The target is the probable GTP-binding protein EngB from Verrucomicrobiota.

Target sequence: MKIDSARFIASATDLEACPPSNQPEFAFVGRSNVGKSSLINMLTNSKQLAKTSGTPGKTKLINLFRINNAWTLVDLPGYGYAKLSKQKQHDFNIHVSEYLNERENLKHIFLLVDSMLEPLDGDLAFAEWLQECGLPYSIIFTKTDRSSDAKVKNHSGQFLQGCEAWGLKPHNTYSCSAKTKQGRGQIMKWIESQLPKKKKGKTSPTINVGWMKKR

Starting nanobody sequence: QVQLQESGGGLVQPGGSLRLSCAASGFTVGNRIMSWVRQAPGEGREWVSDISVDGGGTFYADSVKGRFTIARDNVKNTLYLLMDSLKSDDTAVYYCARTSRFYPPLSVSELSHWGQGTQVTVSS

Computed backbone of the complex, before any changes:
Amino acid sequence: MKIDSARFIASATDLEACPPSNQPEFAFVGRSNVGKSSLINMLTNSKQLAKTSGTPGKTKLINLFRINNAWTLVDLPGYGYAKLSKQKQHDFNIHVSEYLNERENLKHIFLLVDSMLEPLDGDLAFAEWLQECGLPYSIIFTKTDRSSDAKVKNHSGQFLQGCEAWGLKPHNTYSCSAKTKQGRGQIMKWIESQLPKKKKGKTSPTINVGWMKKR
Amino acid sequence: QVQLQESGGGLVQPGGSLRLSCAASGFTVGNRIMSWVRQAPGEGREWVSDISVDGGGTFYADSVKGRFTIARDNVKNTLYLLMDSLKSDDTAVYYCARTSRFYPPLSVSELSHWGQGTQVTVSS
């Protein structure tokens, strides 16, 4: 997919504050500091469309960006299980849960997993939760330039082995580096393939049936 | 299919100890936030303890803090509740459960999958 435009639409504290839209939405989610903002900027050919944050556990917003006037990239707050009270863990995560379950025009979820780390139970728990909710998702292994190819394959393989053991079936798996642009083409091509195509139907009464044969 | 089955309940004297087990199938206990809940006769369900993921820690109701310990064994796919210094007020049916959410529940209404329960009776 060629990026002709990428622009900020809104920041929202929760689902209710998200602007209504009939455009397909593609959400990006992961733990704090997984490299999500850098990945979004790489995917969109942007310098600072999504801002980097180094402070886990702070209140975060749902950020919506319009891409090519055709679809919306949704930057969700990072989830986390750090040394916080039960109430604070709830407060940080409830808005992500509500958006993912209730947003009608959400088409796909990209779960980011840090390839530098051995599998975290919280990331597997999040993937299992997505599956049980019936939500469509794929895995993006991030920061693949920061470790050897062997270490990246070991860590991503362990994560996917965990998924397989419990019958979790992500739609796709990607390896990405915001630094090297690895994986950009694959992800953007896949998103483009999921966008609505014009159908011959009731939109133009004189051409719909006859034009299909001439194609 | 998600299934939870509690065991290890029984009759015990005040000051005694029990270990409850919850065997899980259809998911990995290490990947989920797991809870113990109890229901005393004629009362509603009372949250007892949670175990979170990824260093999110353990949480206890004030009524059991310092006496009960939640634990899990991912090799056996089993959740435990170690109960020490048992009191008559601890008499209840104990359930293991897991949340429909990826973050700790604030109430029992946020729990989606339940075991059948195991009876604990503390009586002299």

Every structure here, and every verdict on whether binding rises, falls or holds, is computed rather than measured.

The first mutant carries Leu106His in the binder's CDR3 (numbering is sequential along each chain), and it is predicted to bind far worse than the starting design. Leu106 rests against the target's Lys86, Gln87 and His90, whereas the histidine version cannot be placed reliably on the target. A polar ring is probably a poor substitute for an aliphatic side chain here. The starting design remains the incumbent, the best design so far and the one to which new mutations are applied.

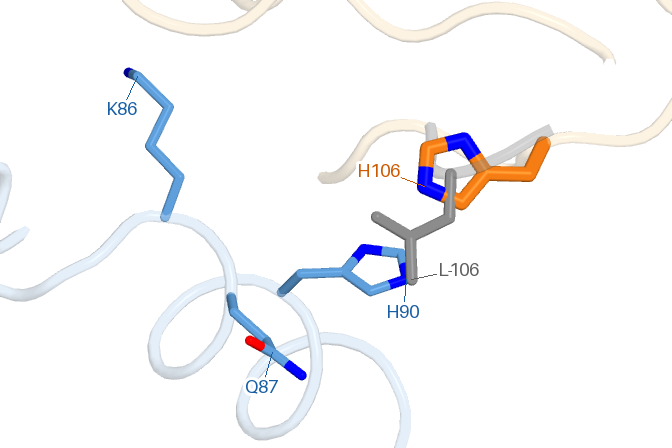
Leu106His beside target Lys86, Gln87 and His90, with the old side chain in gray, the new one in orange and target residues in blue. In every panel, a dashed line is a polar contact in that particular model; the text follows the consensus of the predictions, so the two can differ.

Asp50Gln, in CDR2, brings a large predicted loss. Asp50 forms a salt bridge with target Lys86, and with glutamine no dependable complex emerges. Glutamine can still form hydrogen bonds but has no charge, which suggests that the charge is what counts opposite this lysine.

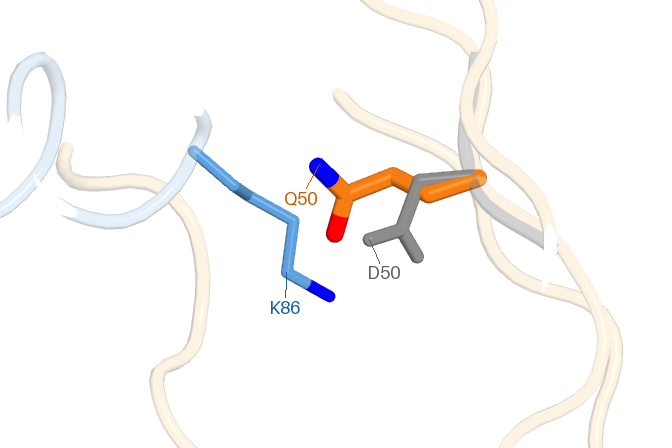
Asp50Gln, overlaid on the incumbent's pose, with target Lys86.

With Val53Asp+Ser100Ile, computed binding goes down. In the incumbent, Val53 touches target Tyr81, Asp121 and Gly122, and the backbone of Ser100 hydrogen-bonds to target Trp129. The mutant's placement is uncertain. A new carboxylate could be repelled by Asp121, although the effects of the two mutations cannot be separated.

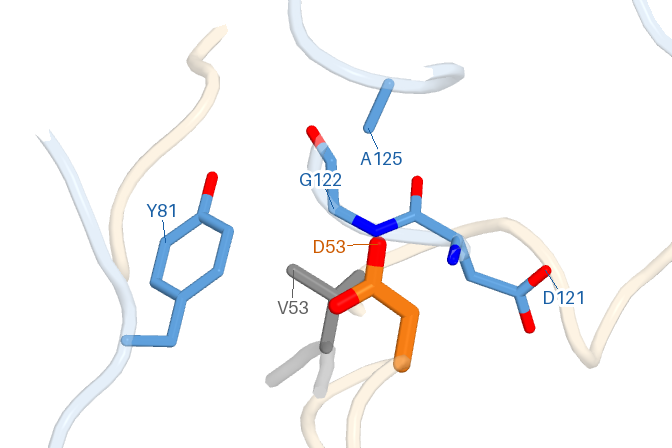
Val53Asp among target Tyr81, Asp121, Gly122 and Ala125.

Ser100Asp+Tyr103Ile is predicted to impair binding severely. The binder's Tyr103 lies along a target helix, against His90, Asn93, Ile94 and Ser97, and the mutant has no clear binding mode. Isoleucine may cover that surface less well than a flat ring, and an aspartate at 100 may be unwelcome near target Glu132.

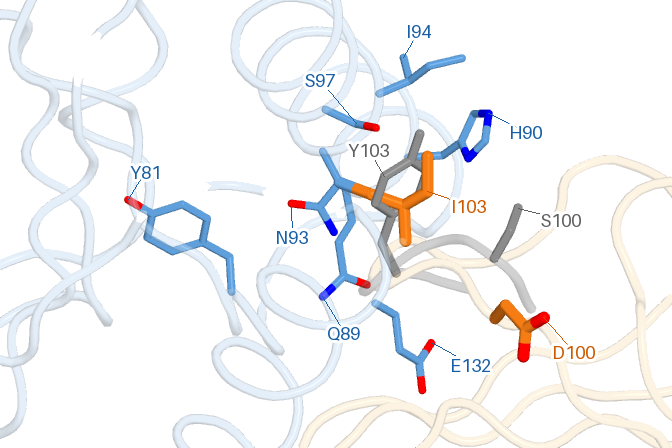
Ser100Asp+Tyr103Ile with target residues including His90, Asn93, Ile94, Ser97 and Glu132.

Ser100Arg leaves predicted binding essentially unchanged. The hydrogen bond to target Trp129 survives, as one might expect of a bond made by the backbone. Elsewhere, binder Asn31 gains contact with target Asp121 while binder Phe27 loses target Trp166. Serine itself thus seems dispensable, but with no gain the mutation is not kept.

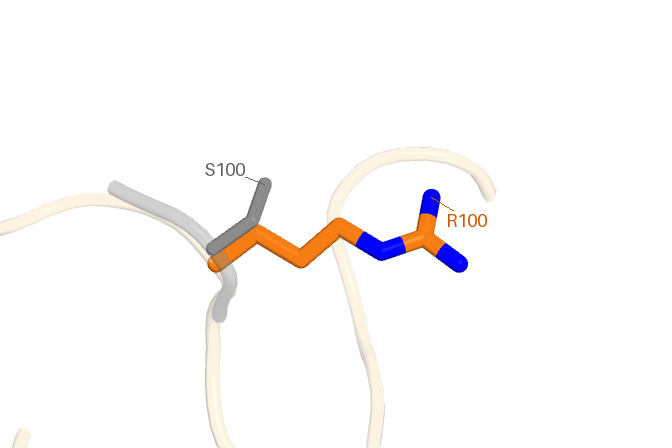
Ser100Arg, with no target residue near enough to be drawn.

For Arg32Ala+Phe102Leu, predicted binding is sharply reduced. Arg32, in CDR1, forms salt bridges with target Glu128 and Glu132, while Phe102, in CDR3, nestles among target Tyr79, Asn93, Val96, Ser97, Phe126 and Trp129. The mutant gives no trustworthy complex. Alanine cannot pair with the glutamates, which is a plausible cause, though the leucine may contribute.

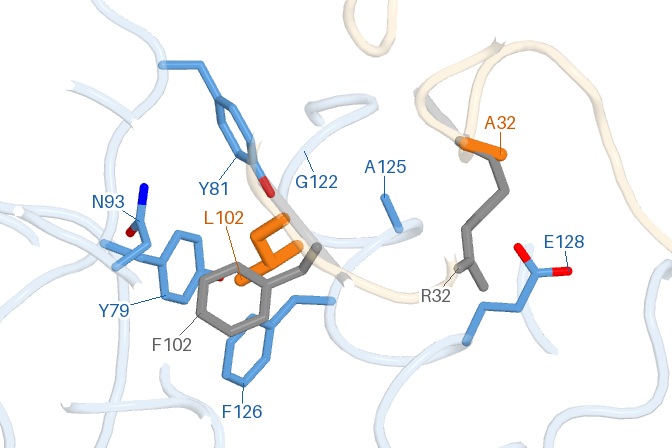
Arg32Ala+Phe102Leu, overlaid on the incumbent's pose, with target residues including Tyr79, Ala125, Phe126 and Glu128.

Tyr103Glu+Pro105Gly is predicted to bind much worse. It replaces the ring lying beside target Ile94 with a charged group, and removes a proline whose backbone hydrogen-bonds to target Lys86. No convincing bound arrangement is found. Burying a glutamate could be costly, and so could loosening CDR3 with a glycine.

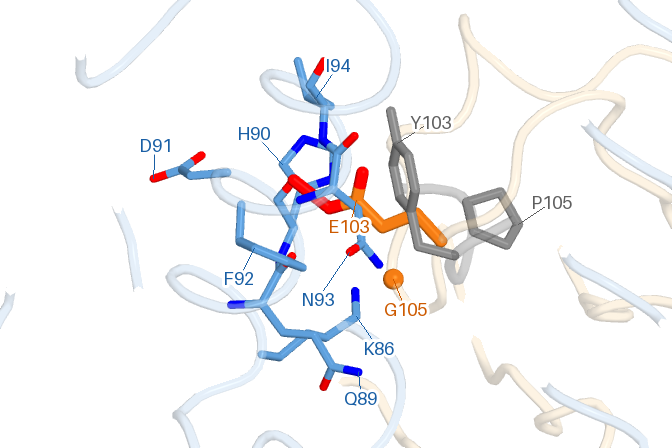
Tyr103Glu+Pro105Gly with target residues including Lys86, His90, Asn93 and Ile94.

Computed binding holds about level with Gly56Tyr, in CDR2. The tyrosine reaches target Gly80 and keeps the glycine's backbone hydrogen bond to target Gln89. Its main chain no longer pairs with target Tyr81, but binder Gly55 now bonds to the backbones of target Tyr81 and Ala82. With other contacts shifting too, gains and losses appear to cancel, and the incumbent stays.

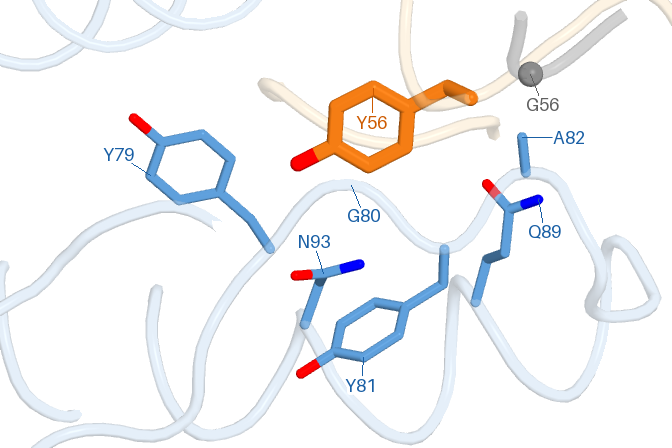
Gly56Tyr near target Gly80, Tyr81, Ala82 and Gln89.

Pro105Asp produces a large predicted loss. The proline's hydrogen bond to target Lys86 comes from its backbone and could in principle survive, yet the mutant cannot be positioned with any certainty. Together with the earlier glycine mutant, this suggests that proline holds CDR3 in a useful shape. A nearby lysine does not guarantee that an acid will help.

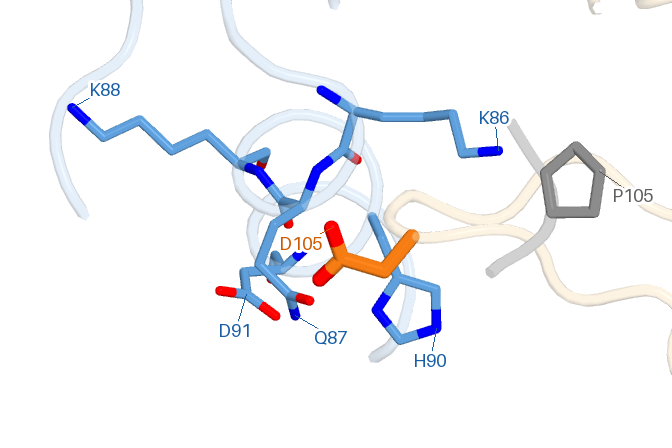
Pro105Asp, overlaid on the incumbent's pose, with target Lys86, Gln87, Lys88, His90 and Asp91.

Asn31Leu, in CDR1, is predicted to improve binding greatly. Asparagine touches only target Leu124, whereas leucine spreads across Asp121, Leu124 and Ala125 on the same helix. A hydrophobic side chain of similar size probably suits this largely nonpolar patch better. The gain comes even though binder Phe27 loses target Trp166 and binder Asp54 gives up a hydrogen bond to the backbone of target Asp121. This mutant becomes the incumbent.

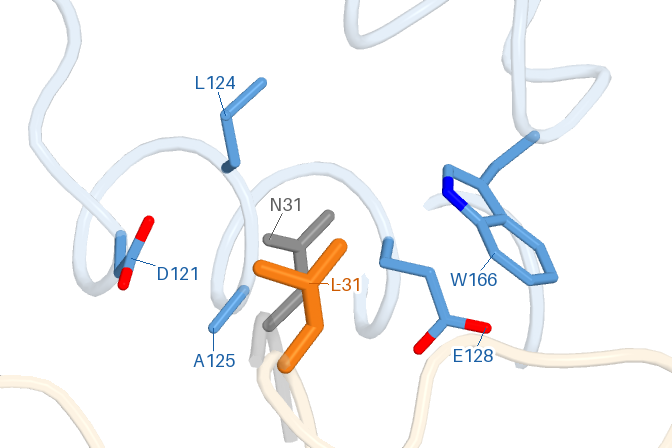
Asn31Leu with target Asp121, Leu124, Ala125, Glu128 and Trp166.

On that background, Leu31Ile+Gly55Asp reduces predicted binding. Isoleucine keeps the leucine's partners and adds target Glu128 and Trp166, while Asp55 makes a backbone hydrogen bond with target Lys83, which glycine only grazed. These added contacts do not explain the loss. One possible cost is that binder Asp54 now sits close to the like charge of target Asp121. Neither mutation is kept.

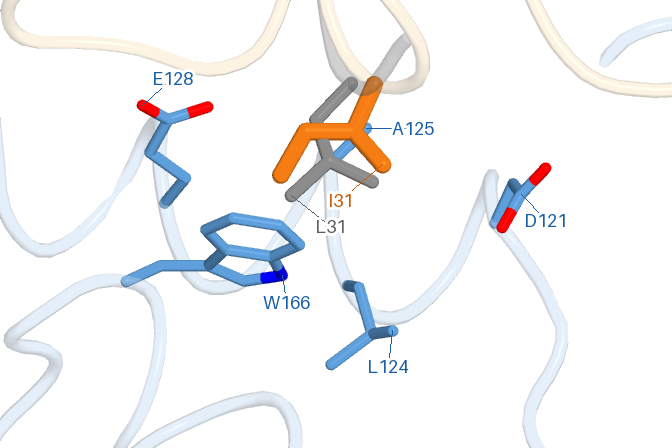
Leu31Ile with target Asp121, Leu124, Ala125, Glu128 and Trp166.

With Thr28Pro, computed binding goes up. Threonine at this CDR1 position leans on target Trp166, and proline keeps that contact while also reaching target Glu128. The binder's framework Asn77 meets Trp166 again, and its Asp54 hydrogen-bonds to the backbone of target Gly122. Proline rings often sit well against tryptophan, and this one may also steady the loop. Pro28 joins Leu31 in the incumbent.

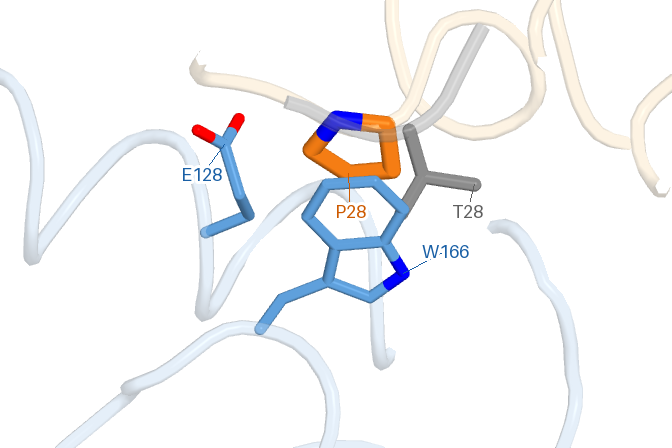
Thr28Pro beside target Glu128 and Trp166.

Phe102Ser is predicted to bind about as well as the incumbent. Serine gives up the ring's contacts with target Tyr79, Asn93, Val96 and Phe126, but still touches Trp129, keeps the backbone bond to Tyr81 and adds a hydrogen bond to Ser97. The new polar interaction may offset the lost packing, so a well-surrounded residue need not be indispensable. The incumbent retains Phe102.

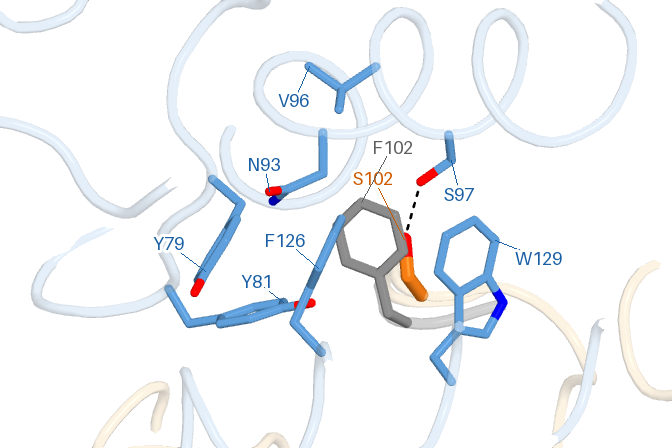
Phe102Ser among target residues including Tyr79, Tyr81, Ser97, Phe126 and Trp129.

Phe27Ile+Phe102Ser sends computed binding steeply down. Binder Phe27 only brushes target Glu128 and Trp166, yet the mutant has no reliable binding mode. Since Phe102Ser alone is tolerated, suspicion falls on Phe27Ile or on the combination. The contacts offer little explanation, though Phe27 may support the shape of CDR1 from within.

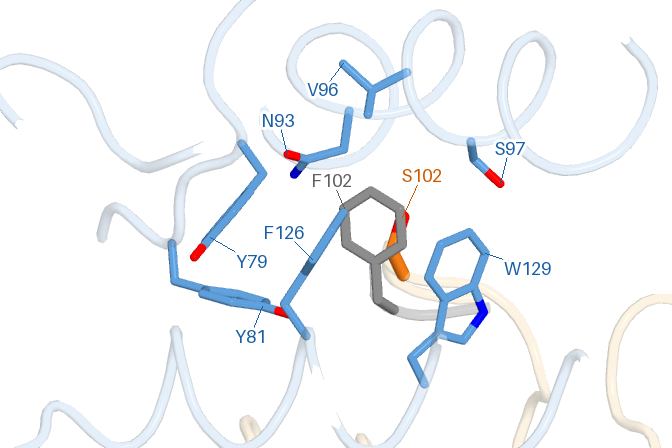
Phe102Ser in the double mutant, overlaid on the incumbent's pose, with target residues including Tyr79, Ser97, Phe126 and Trp129.

Ile33Pro+Tyr103Phe yields a predicted gain. Phenylalanine lies against the same target residues as tyrosine (His90, Asn93, Ile94 and Ser97), and position 33 has no persistent contact before or after. Binder Phe102 even loses its backbone bond to target Tyr81 and its contact with Val96, so the contacts do not account for the result. Proline may stiffen the end of CDR1, or shedding the hydroxyl may make the ring easier to bury. Both mutations pass into the incumbent.

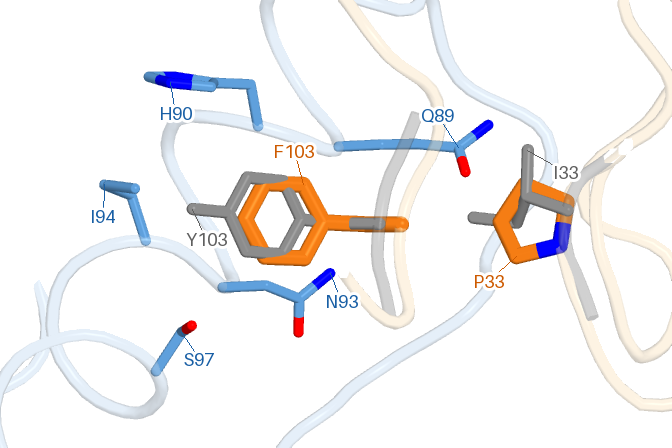
Ile33Pro+Tyr103Phe with target Gln89, His90, Asn93, Ile94 and Ser97.

Phe59Thr+Arg101Thr is predicted to bind worse. Phe59, in CDR2, presses against target Ser85 and Lys86, but threonine scarcely reaches the lysine. Position 101 makes only glancing contact either way. Lys86 also loses its contact with binder Trp47 and its salt bridge with binder Asp50. Disturbing this cluster probably outweighs gains such as a hydrogen bond from binder Glu110 to target His90, though neither mutation is tested alone. The incumbent stands.

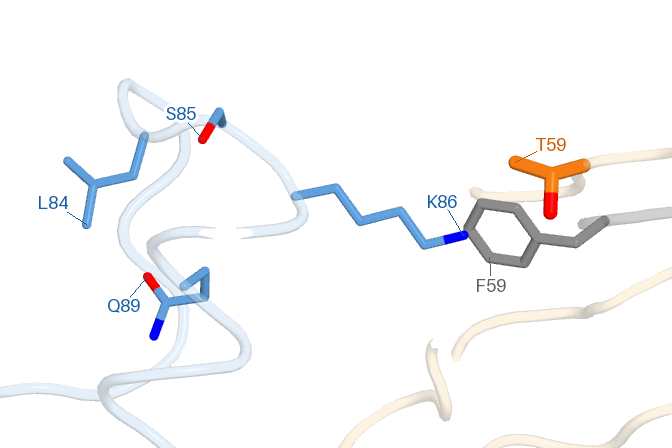
Phe59Thr near target Leu84, Ser85, Lys86 and Gln89.

After Leu31Phe, predicted binding is roughly unchanged. The ring keeps contact with target Leu124 and Ala125 and trades Asp121 for Glu128. The patch seems to accept either hydrophobic side chain without rewarding extra bulk, so leucine stays.

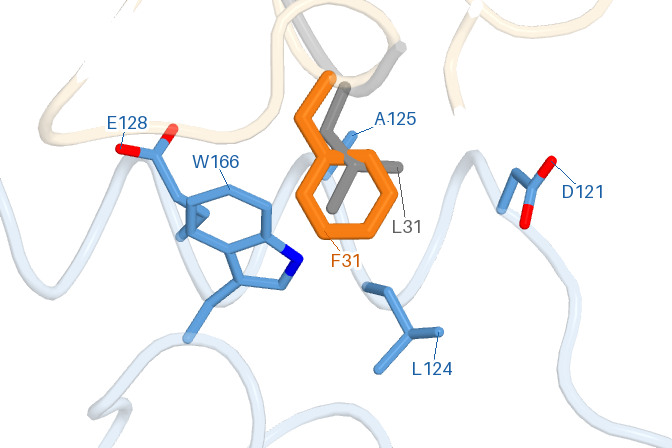
Leu31Phe with target Asp121, Leu124, Ala125, Glu128 and Trp166.

The best design overall carries Thr28Pro+Asn31Leu+Ile33Pro+Tyr103Phe and is predicted to bind far better than the starting nanobody.

Final sequence: QVQLQESGGGLVQPGGSLRLSCAASGFPVGLRPMSWVRQAPGEGREWVSDISVDGGGTFYADSVKGRFTIARDNVKNTLYLLMDSLKSDDTAVYYCARTSRFFPPLSVSELSHWGQGTQVTVSS

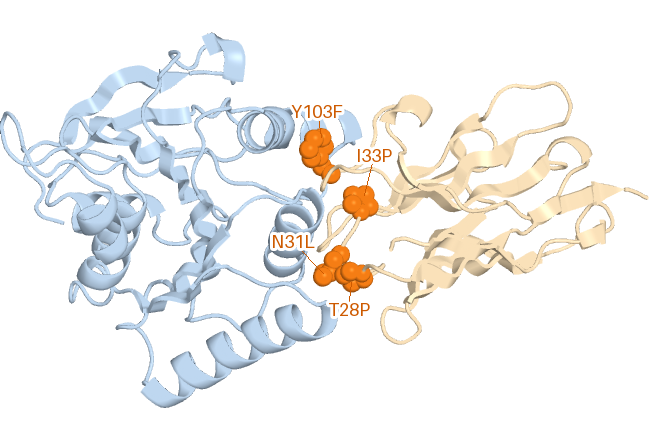
The whole final complex, with the target in pale blue, the binder in pale orange and side chains that differ from the start as orange spheres.

Against this target, the predictions favor a CDR1 that offers nonpolar surface. The clearest preference is for leucine over asparagine at binder position 31, facing target Leu124 and Ala125, with phenylalanine doing about as well. Proline is favored at 28, against target Trp166. Next to these, the best design keeps Arg32 and Arg98 opposite the acidic patch formed by target Glu128 and Glu132.

Around target Lys86, the predictions favor a negative charge at binder position 50, the aromatic rings of Trp47 and Phe59, proline at 105 and leucine at 106. Along the target helix from His90 to Ser97, they favor an aromatic residue at binder position 103, with phenylalanine doing best in company with Pro33. Binder positions 56, 100 and 102 have some latitude, accepting tyrosine, arginine and serine respectively as single mutations.

The predictions argue against neutralizing the binder's Asp50, replacing Pro105 or putting histidine at 106. On the less direct evidence of double mutants, they also discourage removing the binder's Arg32 or its rings at 27, 59 and 103. New acidic residues deserve particular caution, since every mutant that introduces one, at 53, 55, 100, 103 or 105, is predicted to bind worse.